# Substitutions in a minibinder against a MerR-type HTH protein

The target is an HTH merR-type domain-containing protein from Bacillota, possibly one domain of it: MYENLLSPNEFANISGISRQTLIFYERKNVFKPILKNEKGFRFYSLEQLDVIVTIQGLQTIGLSLREIQDYIENRNAELIYELYSSKLIPLKQTVQKYNRMIEMMNVKLELIKKAKSVLLDTIYLEYRPAIQIIKSKKIPLDASDTIQYKILGEHMEYRKVKDYSLGHAVAGIVDWKRAIESMTDKTQYRYYYTILPSSHEETDYSVIESGTYIVIYHKGPYNQTYEIYPKIIEYVNENHFEIESVLYEESLIDETTESDPNNYITQISVRIKEIF

The starting binder is a helical minibinder of 94 residues: SEIVEESMALIEELAEEWIEGALENAGNIKDQDDVDMLFDAFAERAFDEYEDDFDYLYDDNSGSPDAIEFQAAFDALSAEFNAQLIEIFEEANS

Predicted starting complex, target first:
């Protein structure tokens, strides 16, 4: 005695699964009508809705119909526990990747906002928390352009593999004393670096220490940032500060947000040693 | 996608062949049950004839962009096929 029998059209309407898909599931032995009459007409029961919802859910998480067939025929709590446990691992990894991308994109948005709010070529005195970074190989003194671009390229490849490219631009560390003494026509970096997202899983990173920093925002191409260093040094001398040996250059506006290098905006900072 | 378009072109040709056959035998379509049986037989024949395509796009790639596109296209073809069968049935029994 089969009460509440549904035609394929009625069952398709209730379940949201097309009639032809129900026939395909039957063909693959994944899901069968409760009975077929003497003429071959298919009928389903309302109780079968729970099974069909289960099948659709398992397909959504990536099981093949063959895997679903095997599960449905032999299902138990241990089998589903093992199956879900194994499928969760790659899903969680994908979610973590997208969460990192979202964080880095939010960083880019905040940098653009900051670039609109800062006064250019104006000294700021700011406390900054410690920042975790990954550095490139050290750039040799007097390195040829070819060697410098090779080191940059290796660092950028690392950023691409780790999905760090969407947020902070490649930044640079400059030995300020040498930069002033050399009187060059471009900024010479000792390292390239990348500021790590808070969600990073790097185990071997460097730290830019917390402290009070002299900060200036400068508009212009990357290799012309050295032009502002005398202003920093003048401020240091006027206020009798002692500063650490390196400057940090970090982009607010770079080649990913601006087509004209003359419109780039770079944050230049240096940490103050203890004040007497 | 190209894979979906190629698979669907073959299945569309099969559907046209079956509609031609239904037109030639319209007198054998006497009620809605006969329409439903022809619809099911077409679906079964498509699954038989193009088993590799359905296995690849339904079974192996459930949830992929190609699988979603293919399923939408086959649903649309199936709906058109059913509508044509109903027209044949209604005309033959008017």
């Amino acid at each position: 005695m089969y009460e509440n029998l549904l035609s394929p059209n009625e069952f398709a309407n209730i379940s949201g699964i097309s009639r032809q898909t129900l026939i395909f599931y039957e063909r693959k032995n994944v899901f069968k009508p409760i009975l077929k009459n003497e003429k071959g007409f298919r009928f389903y029961s309302l109780e079968q809705l729970d099974v069909i919802v289960t099948i659709q859910g398992l397909q959504t998480i990536g099981l093949s119909l063959r895997e679903i067939q095997d599960y449905i025929e032999n299902r138990n709590a241990e089998l589903i526990y093992e199956l879900y446990s194994s499928k969760l691992i790659p899903l969680k990894q994908t979610v973590q990747k997208y969460n990192r991308m979202i964080e880095m994109m939010n960083v880019k948005l905040e940098l653009i906002k900051k670039a609109k709010s800062v006064l250019l070529d104006t000294i700021y005195l700011e406390y900054r928390p410690a920042i975790q970074i990954i550095k490139s190989k050290k750039i040799p003194l007097d390195a040829s352009d070819t060697i410098q671009y090779k080191i940059l390229g290796e660092h950028m490849e690392y950023r691409k593999v780790k999905d760090y490219s969407l947020g902070h631009a490649v930044a640079g560390i400059v030995d300020w004393k040498r930069a002033i003494e050399s009187m060059t026509d471009k900024t010479q970096y000792r390292y390239y670096y990348t500021i790590l997202p808070s969600s990073h899983e790097e185990t071997d990173y460097s730290v830019i220490e917390s402290g009070t920093y002299i900060v200036i925002y400068h508009k212009g191409p990357y290799n012309q940032t050295y032009e502002i260093y005398p202003k920093i040094i003048e401020y240091v001398n006027e206020n009798h500060f002692e500063i650490e040996s390196v400057l940090y250059e970090e982009s607010l506006i770079d080649e990913t947000t601006e087509s004209d290098p003359n419109n780039y905006i770079t944050q230049i900072s240096v940490r103050i040693k203890e004040i007497f | 996608s190209e894979i979906v378009e190629e698979s669907m072109a073959l299945i569309e040709e099969l559907a046209e062949e079956w509609i031609e056959g239904a037109l030639e035998n319209a007198g054998n379509i006497k009620d809605q049950d006969d329409v439903d049986m022809l619809f099911d037989a077409f679906a079964e024949r498509a699954f038989d004839e193009y088993e590799d395509d359905f296995d690849y796009l339904y079974d192996d790639n459930s949830g992929s962009p190609d699988a979603i596109e293919f399923q939408a296209a086959f649903d649309a073809l199936s709906a058109e096929f059913n509508a044509q069968l109903i027209e044949i049935f209604e005309e033959a029994n008017s």

The site is largely helical. Target residues I23, F24, F41 and L65 offer nonpolar surface, R19, R27, K28 and R42 supply positive charge, and Q20 presents a polar amide. The binder meets them with helices 2, 3 and 4. All structures and binding effects described here are inferred by computation, not observed in experiments.

Each round is compared with the parent sequence, the best design up to that point.

## Round 1: F to S at position 74

For this variant, the predicted strength of binding shrinks. In the parent sequence, F74 on helix 4 rests against target Q20, whereas the serine variant cannot be placed reliably on the target. A small polar side chain probably leaves the ring's space unfilled.

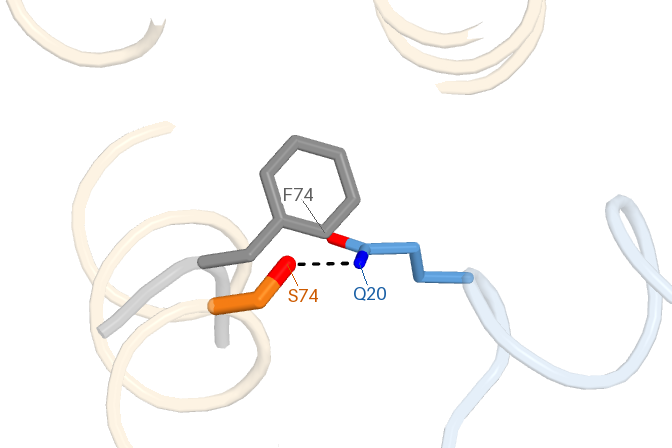
F to S at position 74 beside target Q20, with the old side chain gray, the new one orange and target residues blue. Each close-up shows one of several predicted models, with close polar atoms joined by dashes; the text counts only contacts that most of the models share.

## Round 2: D to E at position 36

Under this substitution, modelled affinity hardly moves. D36 on helix 2 lies against target R19, and the longer glutamate adds a salt bridge to that contact. The ion pair may only repay the cost of shedding water and ordering a flexible side chain. The parent sequence keeps D36.

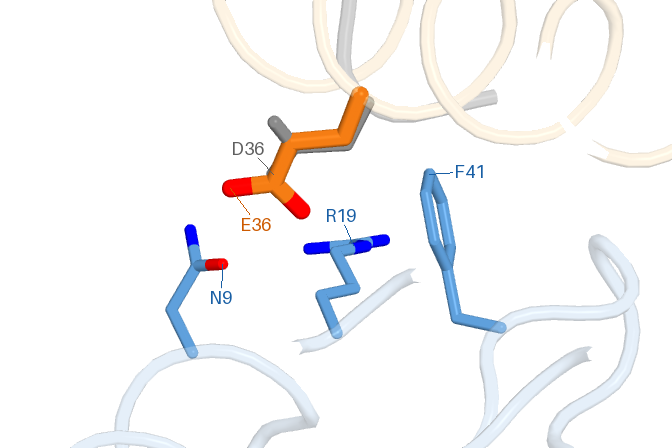
D to E at position 36, with target N9, R19 and F41.

## Round 3: D to W at position 33 and D to Y at position 40

Predicted affinity for this double variant goes down. On helix 2 of the parent sequence, D33 touches target F41, while D40 lies against target I23 and forms salt bridges with R19 and R42. The variant gives no dependable complex. Losing the carboxylate between two arginines is a plausible cause, although the bulky tryptophan may also contribute.

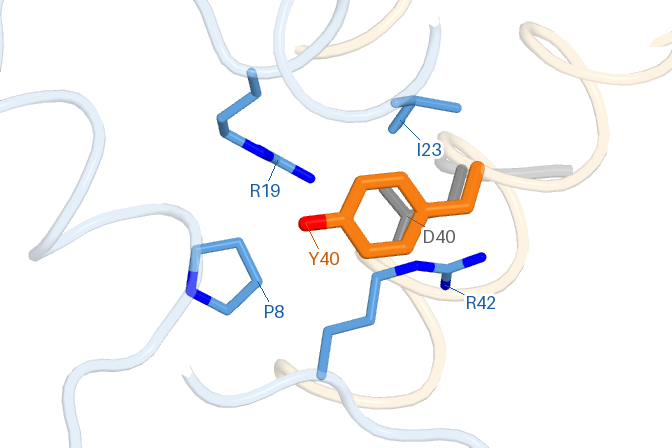
D to Y at position 40, with target P8, R19, I23 and R42.

## Round 4: D to Y at position 75 and S to Y at position 78

With both tyrosines, the computed strength of binding shrinks. The original helix 4 residues converge on target Q20, D75 through a hydrogen bond and S78 through close contact. Two large rings may crowd this spot, but the variant's placement is too uncertain to confirm that.

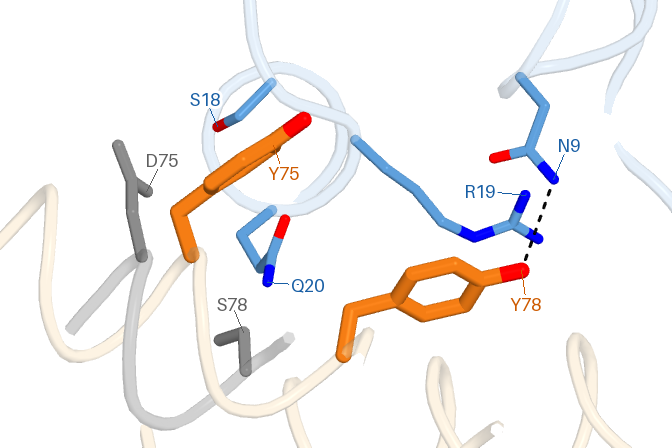
D to Y at position 75 and S to Y at position 78, with target N9, S18, R19 and Q20.

## Round 5: F to Y at position 47

Under this substitution, expected affinity moves downward. F47 on helix 2 nestles among target I23, F24 and R27, and no trustworthy binding arrangement emerges with tyrosine. Since the only addition is a hydroxyl, the patch seems to lack either room or a polar partner for it.

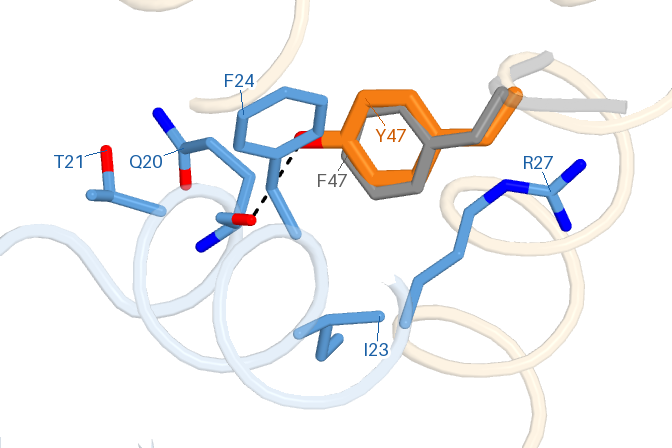
F to Y at position 47, with target Q20, T21, I23, F24 and R27.

## Round 6: Y to I at position 58

Predicted affinity for the isoleucine variant goes down. Y58 on helix 3 leans on target F24, but the contacts of I58 cannot be assigned reliably. Isoleucine branches close to the backbone, which may keep it from reaching that ring comfortably.

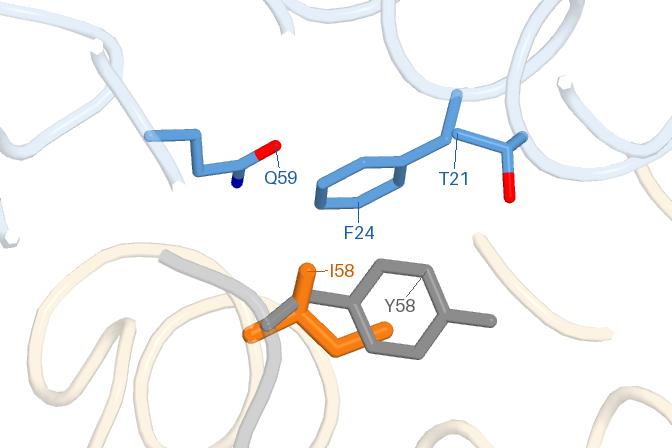
Y to I at position 58, with target T21, F24 and Q59.

## Round 7: F to L at position 39 and D to G at position 48

For this pair, the modelled strength of binding shrinks. On helix 2, F39 covers target R19 and Q20, and D48 pairs with target R27. The variant has no well-defined position on the target. Leucine offers less flat surface, and glycine removes a charge and tends to loosen helices, so either could be responsible.

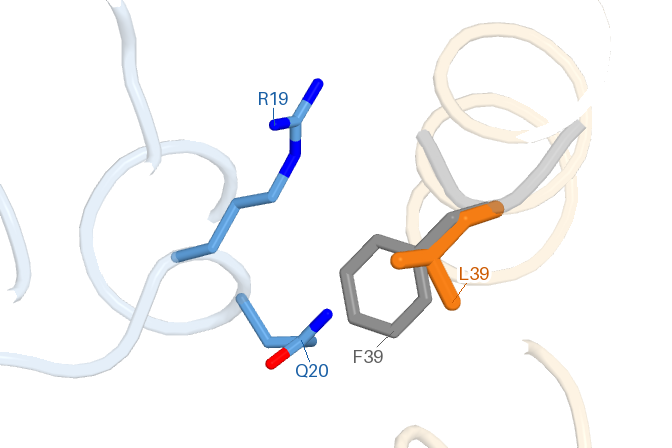
F to L at position 39, with target R19 and Q20.

## Round 8: D to F at position 59

Under this substitution, computed affinity is essentially unmoved. D59 on helix 3 touches target L65 and hydrogen bonds to its backbone. Phenylalanine spreads across target F24, Y25, V30, Q59, S64, L65 and I68, with a backbone hydrogen bond to target Q59.

Elsewhere, binder F47 reaches target Q20, binder E51 pairs with target K28, and binder D60 bonds to the backbone of target L65. These richer contacts do not explain the flat result, and the starting design remains the parent sequence.

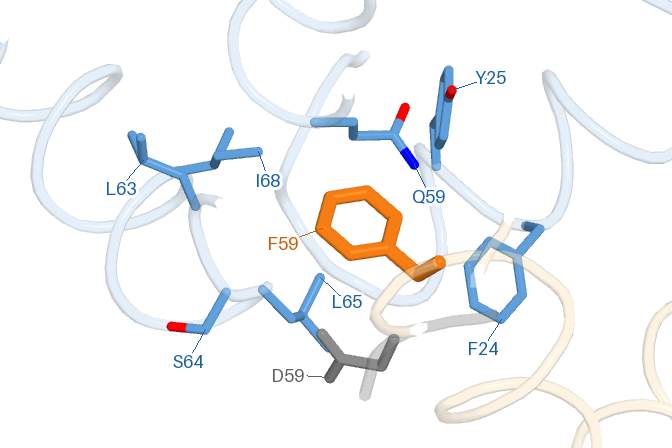
D to F at position 59, with target F24, Y25, Q59, L63, S64, L65 and I68.

## Round 9: D to W at position 55 and D to Q at position 75

Predicted affinity for this variant goes down sharply. D55 on helix 3 forms a salt bridge with target K28, and D75 hydrogen bonds to target Q20. Once both are replaced, no credible complex is obtained. Removing two negative charges probably suits this basic site poorly, though their effects cannot be separated.

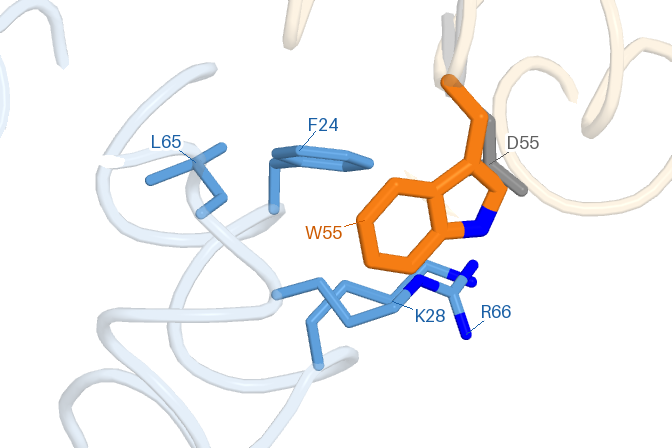
D to W at position 55, with target F24, K28, L65 and R66.

## Round 10: Y to M at position 58

For the methionine variant, the predicted strength of binding grows. M58 keeps the contact with target F24 and adds a backbone hydrogen bond to target Q59. Binder D59 also gains a salt bridge to target K28, and binder Q71 a hydrogen bond to target T21.

A flexible, unbranched side chain may settle against the target's ring more easily than either tyrosine or isoleucine. This variant becomes the parent sequence.

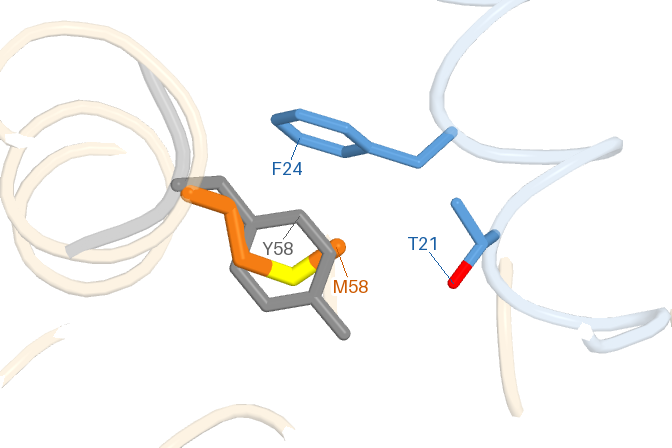
Y to M at position 58, with target T21 and F24.

## Round 11: A to G at position 67

Under this substitution, modelled affinity moves upward. Neither residue at this helix 4 position makes a lasting contact with the target, so the effect is presumably indirect, perhaps a backbone adjustment that glycine permits.

Binder A43 now meets target Q20, and binder D59 forms a hydrogen bond with target L65, backbone to backbone. Binder E44 switches its salt bridge from target R42 to R27, while binder E51 loses its bridge to R27 and binder M58 its bond to target Q59. G67 is carried forward with M58.

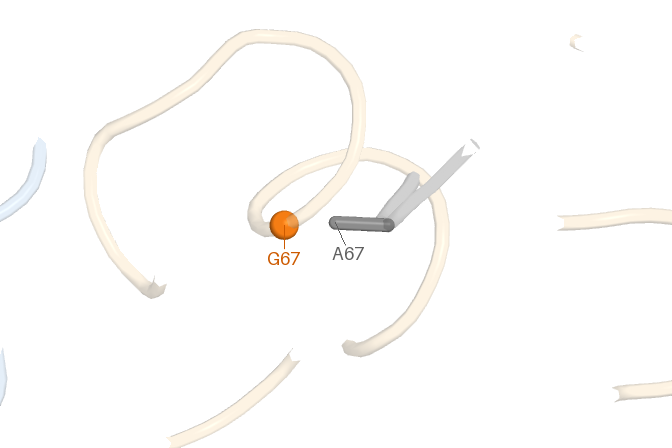
A to G at position 67, with no target residue near enough to draw.

## Round 12: D to T at position 59

Predicted affinity for the threonine variant stays about the same. D59 now has salt bridges to target K28 and R66. Threonine touches both without the charge and retains the backbone bond to target L65. Binder D36 gains a hydrogen bond to target N9, while binder S62 and Q71 lose packing against target L65 and T21, respectively. Charge at position 59 thus appears dispensable, but the parent sequence is unchanged.

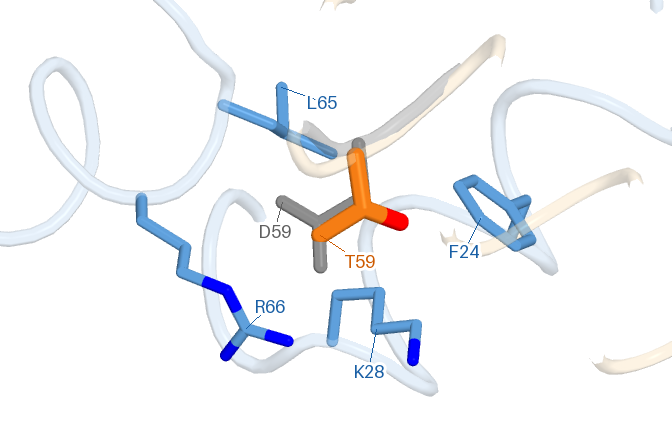
D to T at position 59, with target F24, K28, L65 and R66.

## Round 13: F to W at position 47

For the tryptophan variant, the expected strength of binding shrinks greatly. F47 fits against target I23, F24 and R27, whereas the larger ring leaves the binding geometry unresolved. Together with the tyrosine result, this suggests a space closely matched to phenylalanine.

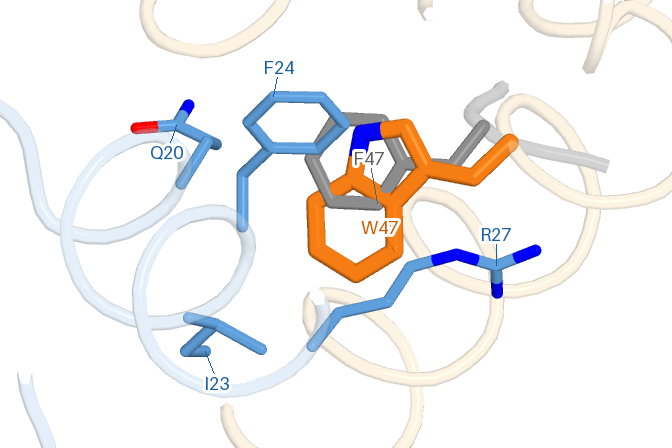
F to W at position 47, with target Q20, I23, F24 and R27.

## Round 14: D to M at position 33 and D to M at position 59

Under these substitutions, computed affinity moves upward. M33 touches target F41, as aspartate does. M59 gives up the salt bridges to target K28 and R66 but lies across target F24, K28, L65, R66 and Q69, and its backbone bonds to that of R66 as well as L65.

Binder F39, E44 and E51 gain contacts with target Q20, R42 and K28, respectively. In exchange, binder D36 loses a salt bridge to target R19, binder A43 leaves target Q20, and binder S62 loses a bond to the backbone of target L63. Methionine plausibly suits the nonpolar surface at both positions, but neither substitution can be credited alone. Both enter the parent sequence.

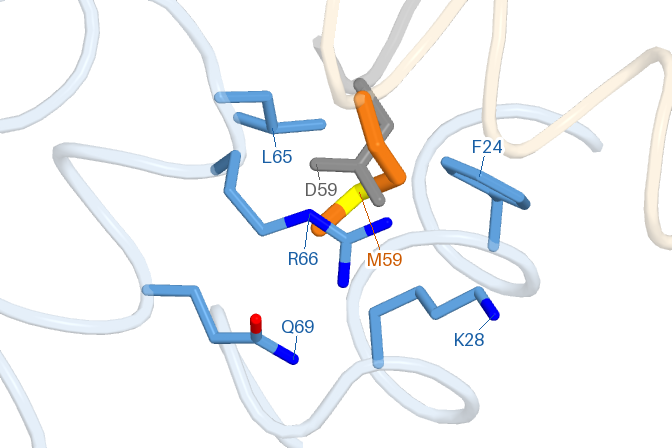
D to M at position 59, with target F24, K28, L65, R66 and Q69.

## Round 15: D to E at position 48

Predicted affinity for this variant stays roughly level. D48 forms a salt bridge with target R27, whereas glutamate only grazes it. That bridge may therefore contribute little, or a nearby negative charge may suffice. The parent sequence keeps D48.

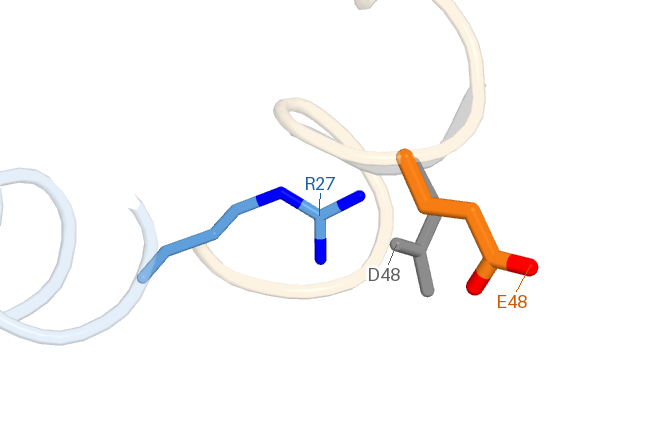
D to E at position 48, with target R27.

## Round 16: D to F at position 36 and D to K at position 75

For this pair, the modelled strength of binding shrinks markedly. F36 preserves the contact with target R19, but K75 loses aspartate's hydrogen bonds to target S18 and Q20 and merely brushes G16 and S18. Binder F39 also leaves target Q20, and binder Q71 loses its bond to target T21. The disrupted polar network points toward the lysine, although it is not tested alone.

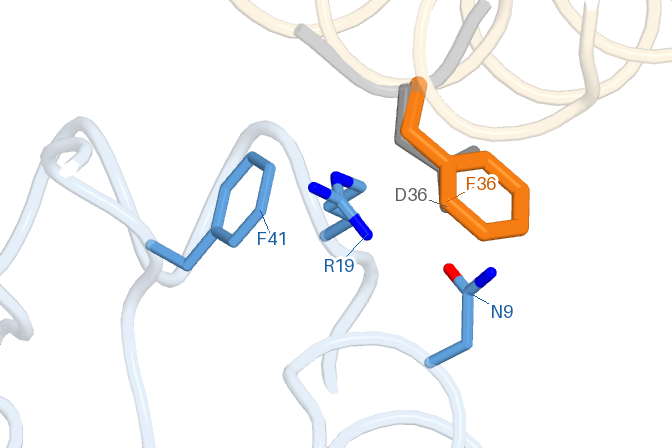
D to F at position 36, with target N9, R19 and F41.

## Round 17: F to M at position 89

Under this substitution, predicted affinity scarcely moves. Neither side chain at this helix 4 position engages the target consistently. Binder D36 regains its salt bridge to target R19 without evident benefit, and the substitution is not kept.

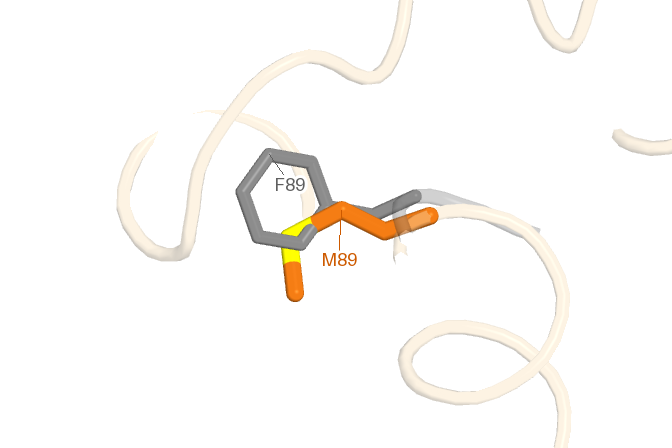
F to M at position 89, with no target residue near enough to draw.

## The final design

The best design is the round 14 variant: SEIVEESMALIEELAEEWIEGALENAGNIKDQMDVDMLFDAFAERAFDEYEDDFDYLMMDNSGSPDGIEFQAAFDALSAEFNAQLIEIFEEANS

It carries D to M at position 33, Y to M at position 58, D to M at position 59 and A to G at position 67. It is predicted to bind far better than the starting design, and its interface is modelled with confidence.

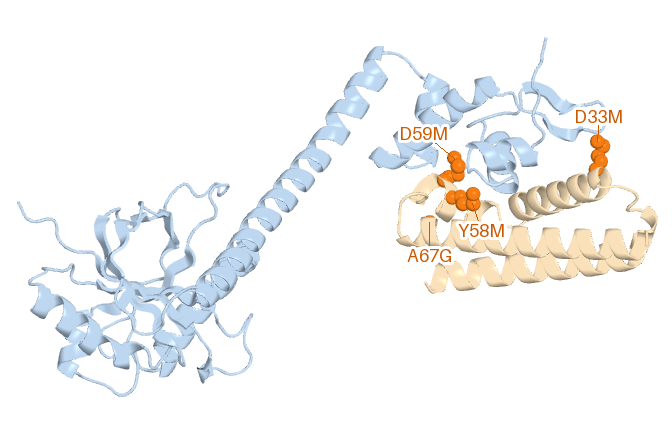
The final complex, with the target pale blue, the binder pale orange and side chains that differ from the start as orange spheres.

## What the target asks of a binder

The predictions favor a closely fitted nonpolar center, with binder F47, F54, M58 and M59 gathered around target F24. Position 47 prefers phenylalanine to tyrosine or tryptophan, and position 58 prefers methionine to tyrosine or isoleucine. Methionines at positions 33 and 59 are favored as a pair, and glycine at position 67 appears to help indirectly.

Around this center, the favored design keeps binder D40 between target R19 and R42, binder D55 beside target K28, and binder D75 bonded to target S18 and Q20. Binder F39, F74 and S78 surround target Q20. Except for F74, the evidence for these positions comes from paired substitutions.

The predictions argue against enlarging the ring at position 47, reducing position 74 to serine, or trading these acidic anchors for bulky or positive side chains. They also show that an extra salt bridge or a broader contact surface need not raise expected affinity.